Researcher: The most distinctive residue of this site is a phenylalanine in a loop of the target, ribosome-binding factor A from a Dadabacteria bacterium.

The target sequence is: MSHSYKRSARISDLLIKEISEMLVRGKIKDPRVSSASITAVRVTDDMGYAKVFFTSFDERSDTQEMLEGLKNATGYIKSTLSKRLRIKKIPNIEFEYDDLVEKGGRIDELIKDLSDEQA

The starting binder, a 72-residue miniprotein, is: SKKAFKLLLELHLLYIERKPKEFLEHLEKVAKVFSKKEIFKFGKIIFNSGSFYDKKLKKAFEKKVNEIFENQ

The predicted pose of the binder on its target:
């Protein structure tokens, strides 16, 4: 096992990979999360909590409904993580919308000419 | 369509999994359903995700997207 100061970063890396795989290829069938993608995971140093940041590539998605779908899937996600990962403690998972798309407001300005009618 | 966004979700996942060869191969499928502008938009999200930044893959991504749409 590496030094303790790297443990939370390694767990964050494992969590983003496993949760992303569950959402894209796994058995979560909730339609509210069908376009959800994980952009970051931050784990506390004591391994008590993981904040899982998500976005949607479908701009018509309702962010609050997506959050509710992810919350509804948390039990399955934690159970699957416990089975797949060789760590003794799975952090408590909280989902948060990643406003990177909105803070990258330059993204919205750059894609004004990508109207839905041109898709 | 939900099918089109699933292709994009898979592309994002391949970046997260650090699979650059498969990422570039999959990009051809994504380019069949999204415009050049849309793909660069999605790229900003993808390359700002995860625990590390793959500068080499970003350069290859930009080159490949440009090549795909120049030959169409």
């Amino acid at each position: 096992m590496s030094h303790s100061y790297k443990r939370s970063a390694r767990i964050s890396d494992l969590l983003i990979k496993e949760i992303s795989e569950m959402l894209v290829r796994g058995k979560i069938k909730d339609p509210r999360v069908s376009s959800a993608s994980i952009t970051a995971v931050r784990v506390t140093d004591d391994m008590g909590y993981a904040k899982v940041f998500f976005t949607s590539f479908d701009e018509r998605s309702d962010t609050q409904e997506m959050l509710e779908g992810l919350k509804n899937a948390t039990g399955y996600i934690k159970s699957t993580l416990s089975k797949r990962l060789r760590i003794k403690k799975i952090p408590n998972i909280e989902f948060e919308y990643d406003d990177l798309v909105e803070k990258g407001g330059r993204i919205d300005e750059l894609i004004k000419d990508l109207s839905d009618e041109q898709a | 369509s939900k099918k089109a966004f699933k292709l994009l979700l898979e592309l994002h996942l391949l970046y997260i999994e650090r699979k650059p060869k498969e990422f570039l191969e999959h990009l051809e499928k994504v380019a069949k359903v999204f415009s050049k502008k849309e793909i660069f938009k999605f790229g900003k999200i993808i390359f700002n995700s995860g625990s590390f930044y793959d500068k080499k893959l970003k350069k290859a991504f930009e080159k490949k997207v440009n090549e795909i749409f120049e030959n169409q």

How do they meet?

Modeller: Every structure and outcome here is computed, with no binder made or measured. That phenylalanine is the target's Phe57, and the binder's first and third helices gather around it. The first helix also runs past the target's Val24 and Arg25, while a binder loop lies along the target's strand at Thr39.

Researcher: How would you categorise lysine in place of the binder's Glu10?

Modeller: As strongly affinity-reducing, in the prediction. Glu10 rests against the target's Val24 and forms a salt bridge with its Arg25. Lysine keeps the Val24 contact but loses the bridge, and the pose shifts. Putting a positive charge near an arginine probably adds repulsion. The starting binder remains our working design, the best so far.

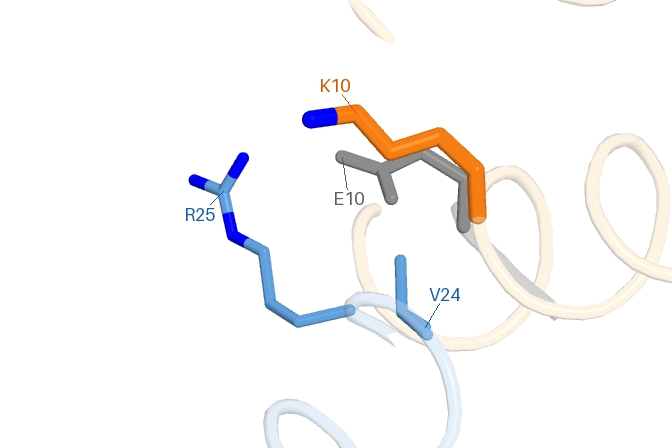
Lysine in place of Glu10 near Val24 and Arg25, with the old side chain gray, the new one orange and target residues blue. The close-ups each come from a single predicted structure, whose polar contacts are dashed; some don't hold up in repeat predictions, and the text doesn't count them.

Researcher: Does the binder bind better with glutamate in place of Leu9?

Modeller: No, it is predicted to bind far worse. Leu9 nestles among the target's Val24, Ser35, Ser37 and Phe57, whereas the variant has no reliable placement. Burying a carboxylate there would likely cost it its water with little in return.

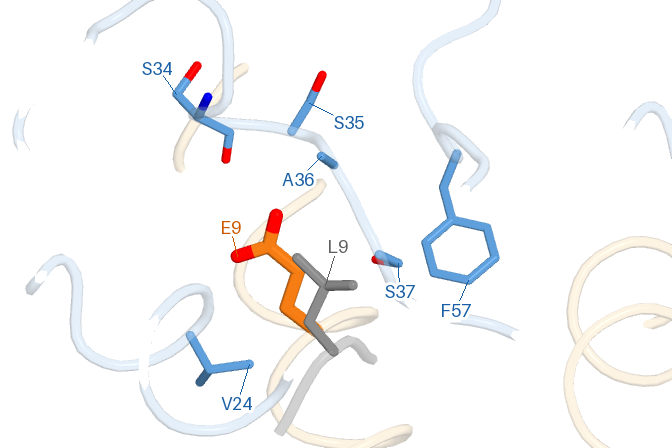
Glutamate in place of Leu9, with the target's Val24, Ser35, Ser37 and Phe57.

Researcher: Can threonine in place of Glu10, with aspartate in place of Glu17, be regarded as beneficial?

Modeller: No, the pair is computed to be detrimental. Both glutamates form salt bridges with the target's Arg25. Thr10 only grazes Val24, and the shorter Asp17 pairs with the target's Lys17 instead. The pose moves, and the binder's Leu9 leaves Val24. The new bridge apparently cannot cover those losses, though neither swap can be blamed alone.

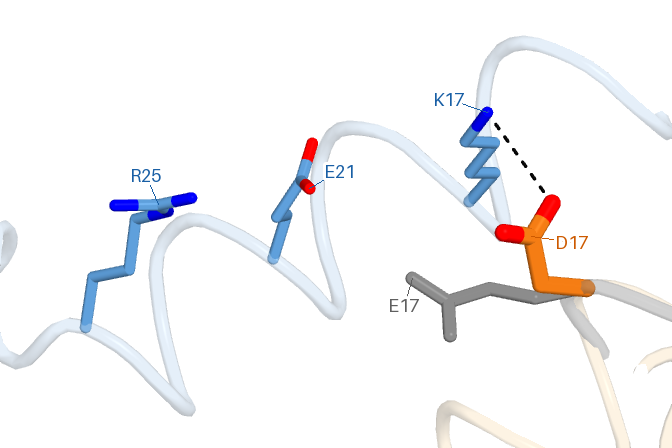
Aspartate in place of Glu17, with the target's Lys17, Glu21 and Arg25.

Researcher: Does leucine in place of His12 improve complementarity?

Modeller: No, predicted binding worsens sharply. His12 hydrogen-bonds to the target's Ser37 and touches Phe57, and with leucine no dependable complex emerges. Leucine offers a greasy surface but no hydrogen bond, which suggests this spot needs a polar group or a flat ring.

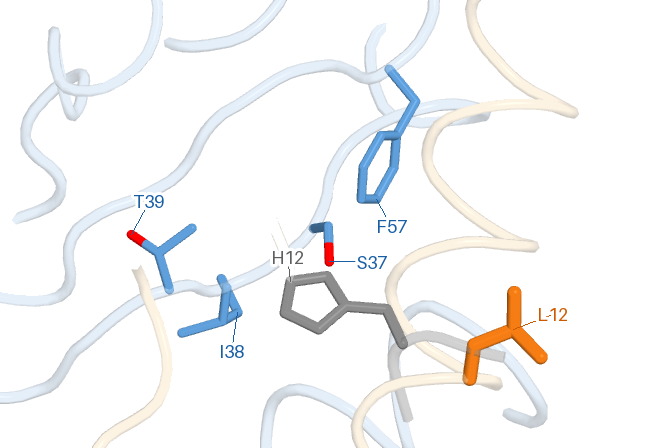
Leucine in place of His12, laid onto the earlier pose beside the target's Ser37 and Phe57.

Researcher: How does leucine in place of Phe5, with glutamate in place of Leu13, look for binding?

Modeller: Very poor; modelled binding deteriorates badly. Phe5 lies against the target's Phe57 and Asp58, and Leu13 covers its Ser20, Glu21, Val24 and Arg25. The variant cannot be placed with confidence. Losing the ring could be responsible, as could bringing an acid up to Glu21.

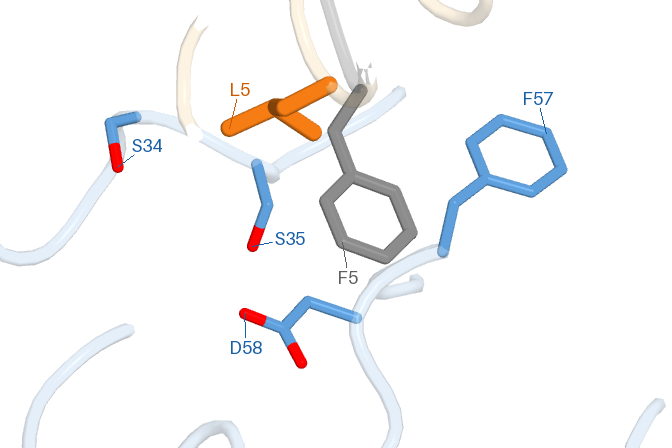
Leucine in place of Phe5, laid onto the earlier pose near the target's Phe57 and Asp58.

Researcher: How would lysine in place of Leu13, alone, change engagement with the target?

Modeller: It is expected to weaken engagement greatly. No trustworthy pose remains, even though lysine might have paired with the target's Glu21. I infer that leucine's job is to cover Val24 and the nonpolar parts of neighbouring side chains, which a charged residue does poorly.

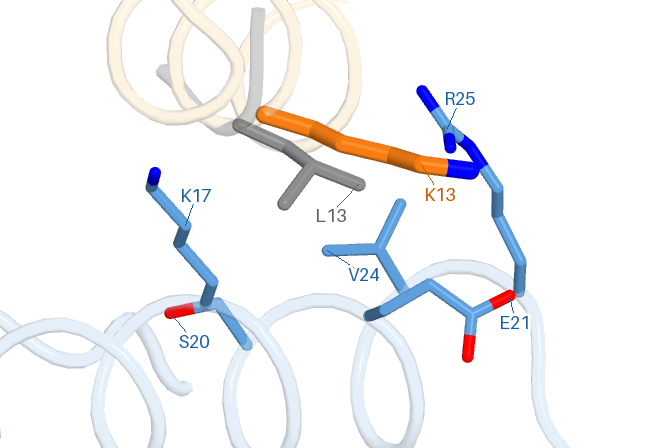
Lysine in place of Leu13, laid onto the earlier pose by the target's Ser20, Glu21, Val24 and Arg25.

Researcher: Which category fits valine in place of Lys41?

Modeller: Affinity-reducing, by a large predicted margin. From the third helix, Lys41 forms a salt bridge with the target's Glu59. Valine touches the target's Ile107 instead, and the binder's Leu9 loses Val24. A short hydrocarbon seems no substitute for a long, positive reach to that loop.

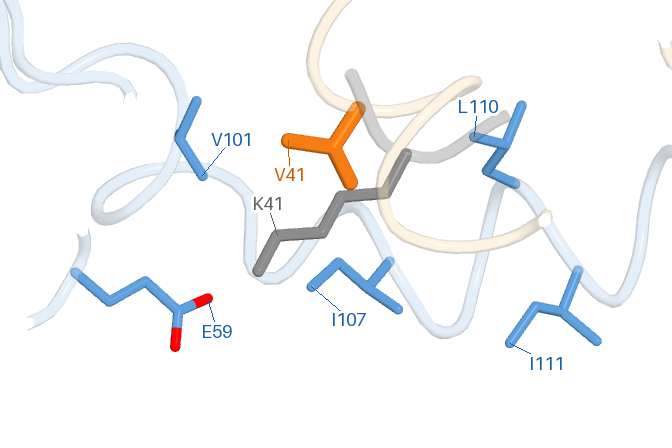
Valine in place of Lys41, with the target's Glu59 and Ile107.

Researcher: Is binding better with threonine in place of Ser49?

Modeller: Yes, it is predicted to be better, and this becomes the working design. Either residue sits in the binder's loop against the target's Thr39. With threonine, the binder's Ser51 gains a backbone hydrogen bond to the target's Asp13, although His12 loses its bond to Ser37. The added methyl may steady the loop, but the contacts do not settle that.

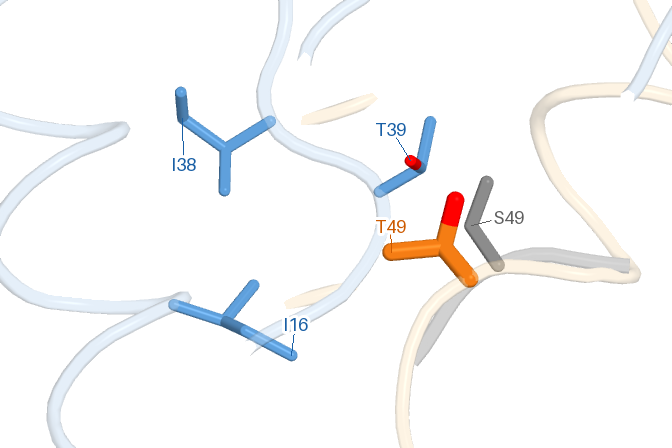
Threonine in place of Ser49, with the target's Ile16, Ile38 and Thr39.

Researcher: Is lysine in place of Leu13, together with glutamate in place of Ile45, beneficial?

Modeller: No, the prediction is severely detrimental. Ile45 contacts the target's Thr55, Phe57 and Val101, a largely nonpolar patch, and the variant has no credible docking position. Glutamate looks ill suited there, but Lys13 was already very damaging alone, so this says little about position 45.

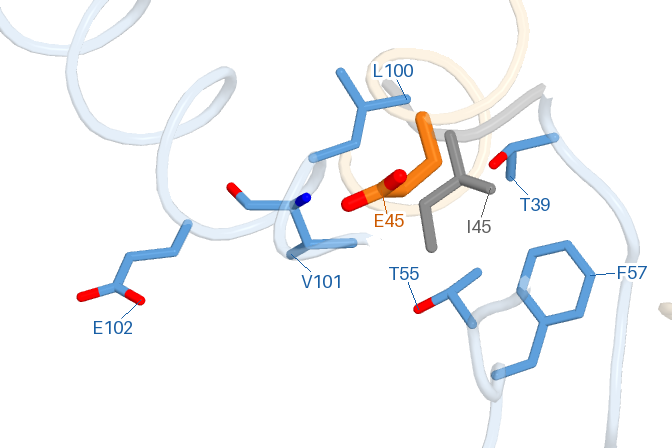
Glutamate in place of Ile45, laid onto the earlier pose among the target's Thr55, Phe57 and Val101.

Researcher: Do tyrosine in place of Phe5 and arginine in place of Lys44 improve the fit?

Modeller: No, computed binding is about unchanged, so neither is kept. Tyr5 touches the target's Phe57 and Asp58 as phenylalanine does. Position 44 trades a salt bridge with the target's Asp108 for one with Asp113, and the binder's Lys6 loses its hydrogen bond to the backbone of Val24. Preserving both ring and charge plausibly explains the even result.

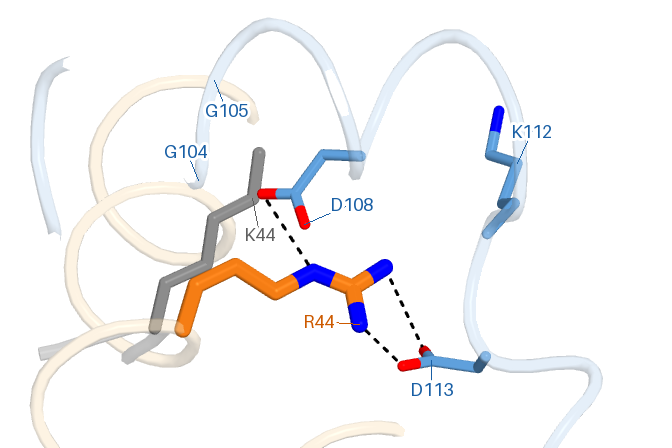
Arginine in place of Lys44, with the target's Asp108 and Asp113.

Researcher: How do lysine in place of Phe5 and glutamine in place of Thr49 look?

Modeller: Poor, with a steep fall in predicted binding. Phe5 and Thr49 lie against the target's Phe57 and Thr39 respectively, and without them the complex is too uncertain to read. Lysine removes an aromatic face and glutamine may crowd the loop, but their effects cannot be separated.

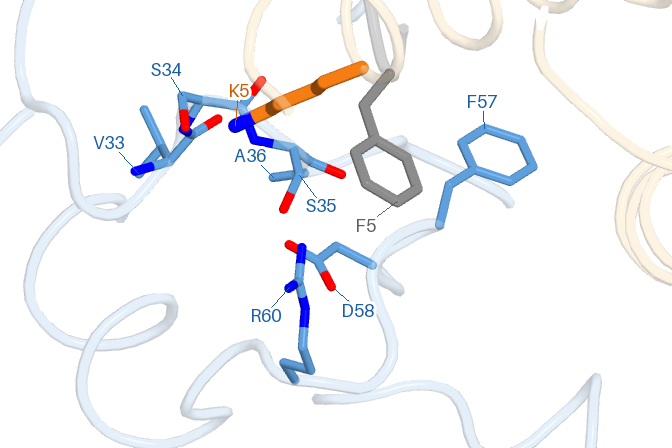
Lysine in place of Phe5, laid onto the earlier pose near the target's Ser35, Phe57 and Asp58.

Researcher: What do tyrosine in place of Leu8 and arginine in place of Lys41 do to engagement?

Modeller: They strengthen it in the prediction, and both join Thr49 in the working design. Leu8 touches only the target's Phe57; tyrosine keeps that contact, leans on Ser37 and hydrogen-bonds to it. Arg41 stays against the target's Glu59 but exchanges the salt bridge for a hydrogen bond to the backbone of Ser56.

As the pose shifts, the binder's Phe5 reaches Ser34 and Ser35, and Leu9 moves from Ser35 to Leu23. The binder also gives up the Lys6 bond to Val24 and the Glu10 bridge to Arg25, so that bridge appears dispensable in this pose. For now, the credit belongs to the pair.

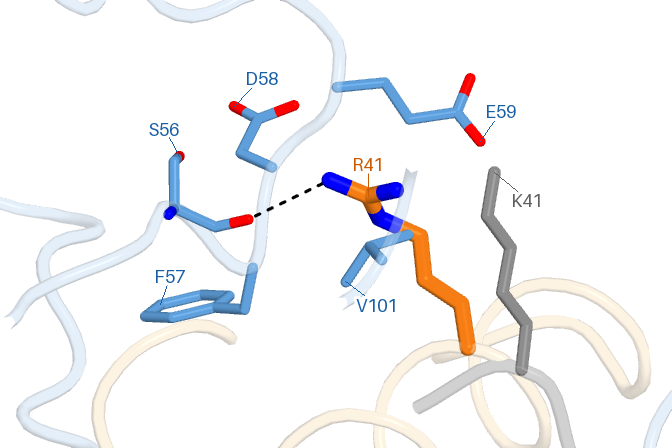
Arginine in place of Lys41, with the target's Ser56, Phe57 and Glu59.

Researcher: How would you classify asparagine in place of Leu13 plus tyrosine in place of Asn66?

Modeller: As heavily affinity-reducing, by computation. Leu13 now contacts the target's Glu21 and Val24, while Asn66, in the fourth helix, hydrogen-bonds to its Glu117. The variant finds no convincing pose. That fits a need for a nonpolar residue at 13, though Tyr66 may contribute.

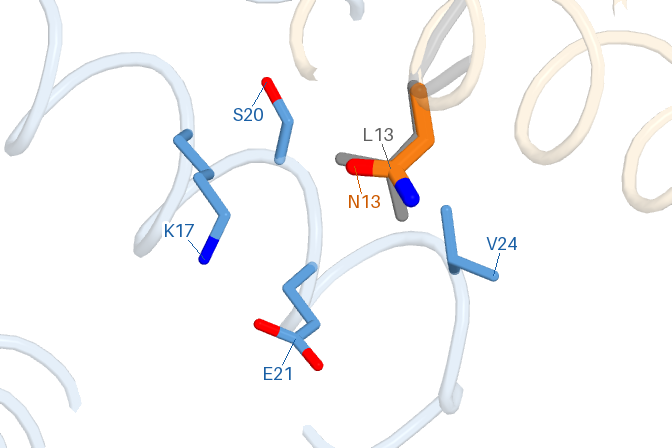
Asparagine in place of Leu13, laid onto the earlier pose near the target's Glu21 and Val24.

Researcher: Does it bind better with lysine back in place of Arg41?

Modeller: No, worse, according to the prediction. Lysine restores the salt bridge with the target's Glu59 but drops the Ser56 backbone bond. The pose shifts and the binder's Glu10 regains Arg25, yet Phe5 loses Ser34, Tyr8 no longer leans on Ser37, and Leu9 leaves Leu23. This isolates a benefit from arginine when Tyr8 is present, perhaps because its backbone bond helps seat the whole binder.

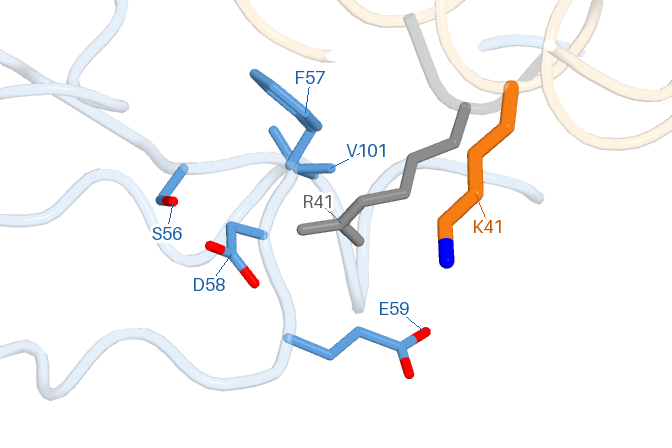
Lysine in place of Arg41, with the target's Ser56 and Glu59.

Researcher: Would arginine in place of Lys36 and arginine in place of Asn48 count as beneficial?

Modeller: No, they are expected to be highly detrimental. Lys36 just brushes the target's Glu117, and Arg36 makes no lasting contact. Asn48 lightly touches the target's Thr39, Leu100, Gly105 and Arg106, whereas Arg48 bridges to Asp98 and meets Val101. But the pose changes: the binder's Leu9 loses Leu23, His12 loses its Ser37 bond, and Glu17 leaves the target's Lys17 for the like-charged Glu21. The local gain seems to cost too much elsewhere.

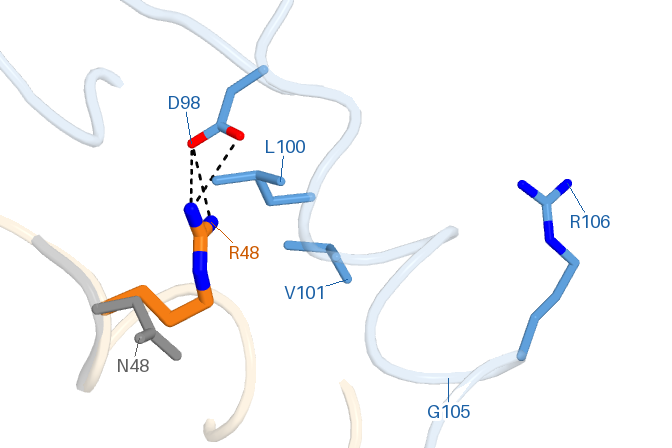
Arginine in place of Asn48, with the target's Asp98, Leu100, Val101 and Arg106.

Researcher: Is complementarity improved by leucine in place of Tyr8 and alanine in place of Thr49?

Modeller: No, modelled binding worsens greatly. Leu8 keeps the target's Phe57 but loses Ser37. Ala49 still touches Thr39 and adds a backbone hydrogen bond to Arg106. In the altered pose, the binder's Leu9 trades Leu23 for Ser37, Phe5 loses Ser34, and His12 no longer rests on Ser37. Tyr8, Thr49 or both may be holding the better arrangement.

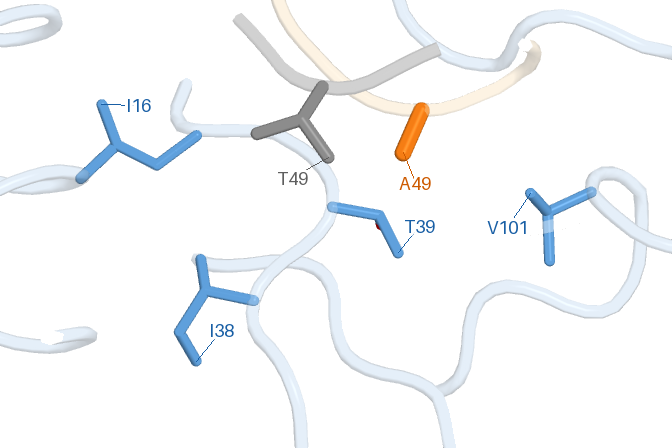
Alanine in place of Thr49, with the target's Ile38, Thr39 and Val101.

Researcher: What is the outlook for leucine in place of Gly43?

Modeller: Very poor, as predicted binding drops heavily. Gly43, in the third helix, has no persistent contact with the target, yet the variant cannot be docked reliably. Interface contacts do not explain this; leucine may simply not fit inside the binder's own fold.

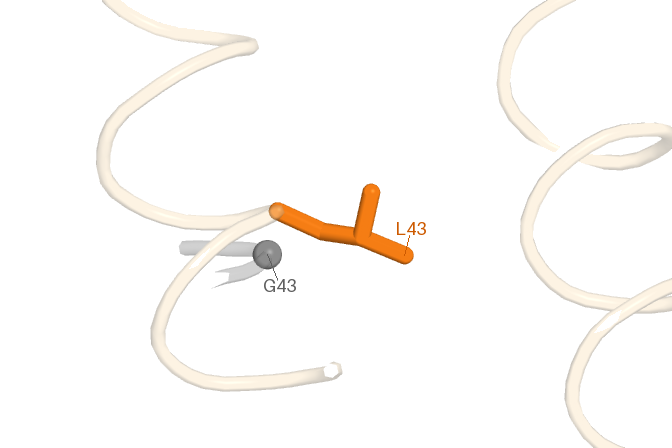
Leucine in place of Gly43, with no target residue near enough to draw.

Researcher: How would tyrosine in place of Arg41 change engagement?

Modeller: It weakens predicted engagement. Tyrosine lies against the target's Phe57 and Ile111, abandoning Glu59 and the Ser56 backbone bond. The pose shifts, with the binder's Phe5 losing Ser34 and Ser35, and Leu9 leaving Leu23 for Ser35 and Ser37. As with valine, new nonpolar contact apparently cannot replace the polar link to that loop.

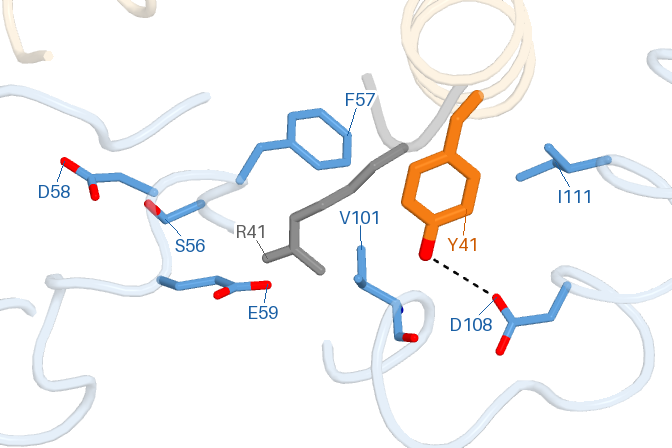
Tyrosine in place of Arg41, with the target's Ser56, Phe57, Glu59 and Ile111.

Researcher: Which design comes out best overall?

Modeller: The one carrying Tyr8, Arg41 and Thr49. It has a confidently modelled interface and is predicted to bind better than the start.

Its sequence is: SKKAFKLYLELHLLYIERKPKEFLEHLEKVAKVFSKKEIFRFGKIIFNTGSFYDKKLKKAFEKKVNEIFENQ

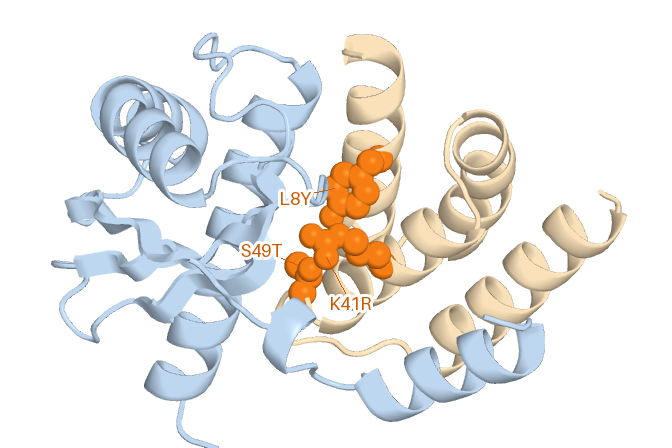
The whole final complex, with the target pale blue, the binder pale orange and the side chains that differ from the start as orange spheres.

Researcher: What does this target want from a binder?

Modeller: The predictions favor surrounding its Phe57 with aromatic and aliphatic side chains, here the binder's Phe5, Tyr8, Leu9, Phe42 and Ile45, with Leu9 and Leu13 covering its Val24. The evidence is most direct for those leucines; positions 5, 8 and 45 change only in combinations, and 42 is never varied.

Around that core, they favor well-placed polar groups: His12 and Tyr8 at the target's Ser37, and Arg41 at the backbone of Ser56. Threonine suits position 49, beside the Gly50 backbone bond to the target's Thr39 and the Ser51 bonds to its Asp13.

They disfavor charge at binder positions 9 and 13, lysine at 10, leucine at 12, valine or tyrosine at 41, and bulk at 43. They also warn against accepting a new salt bridge when it comes with a poorer seating of the first helix.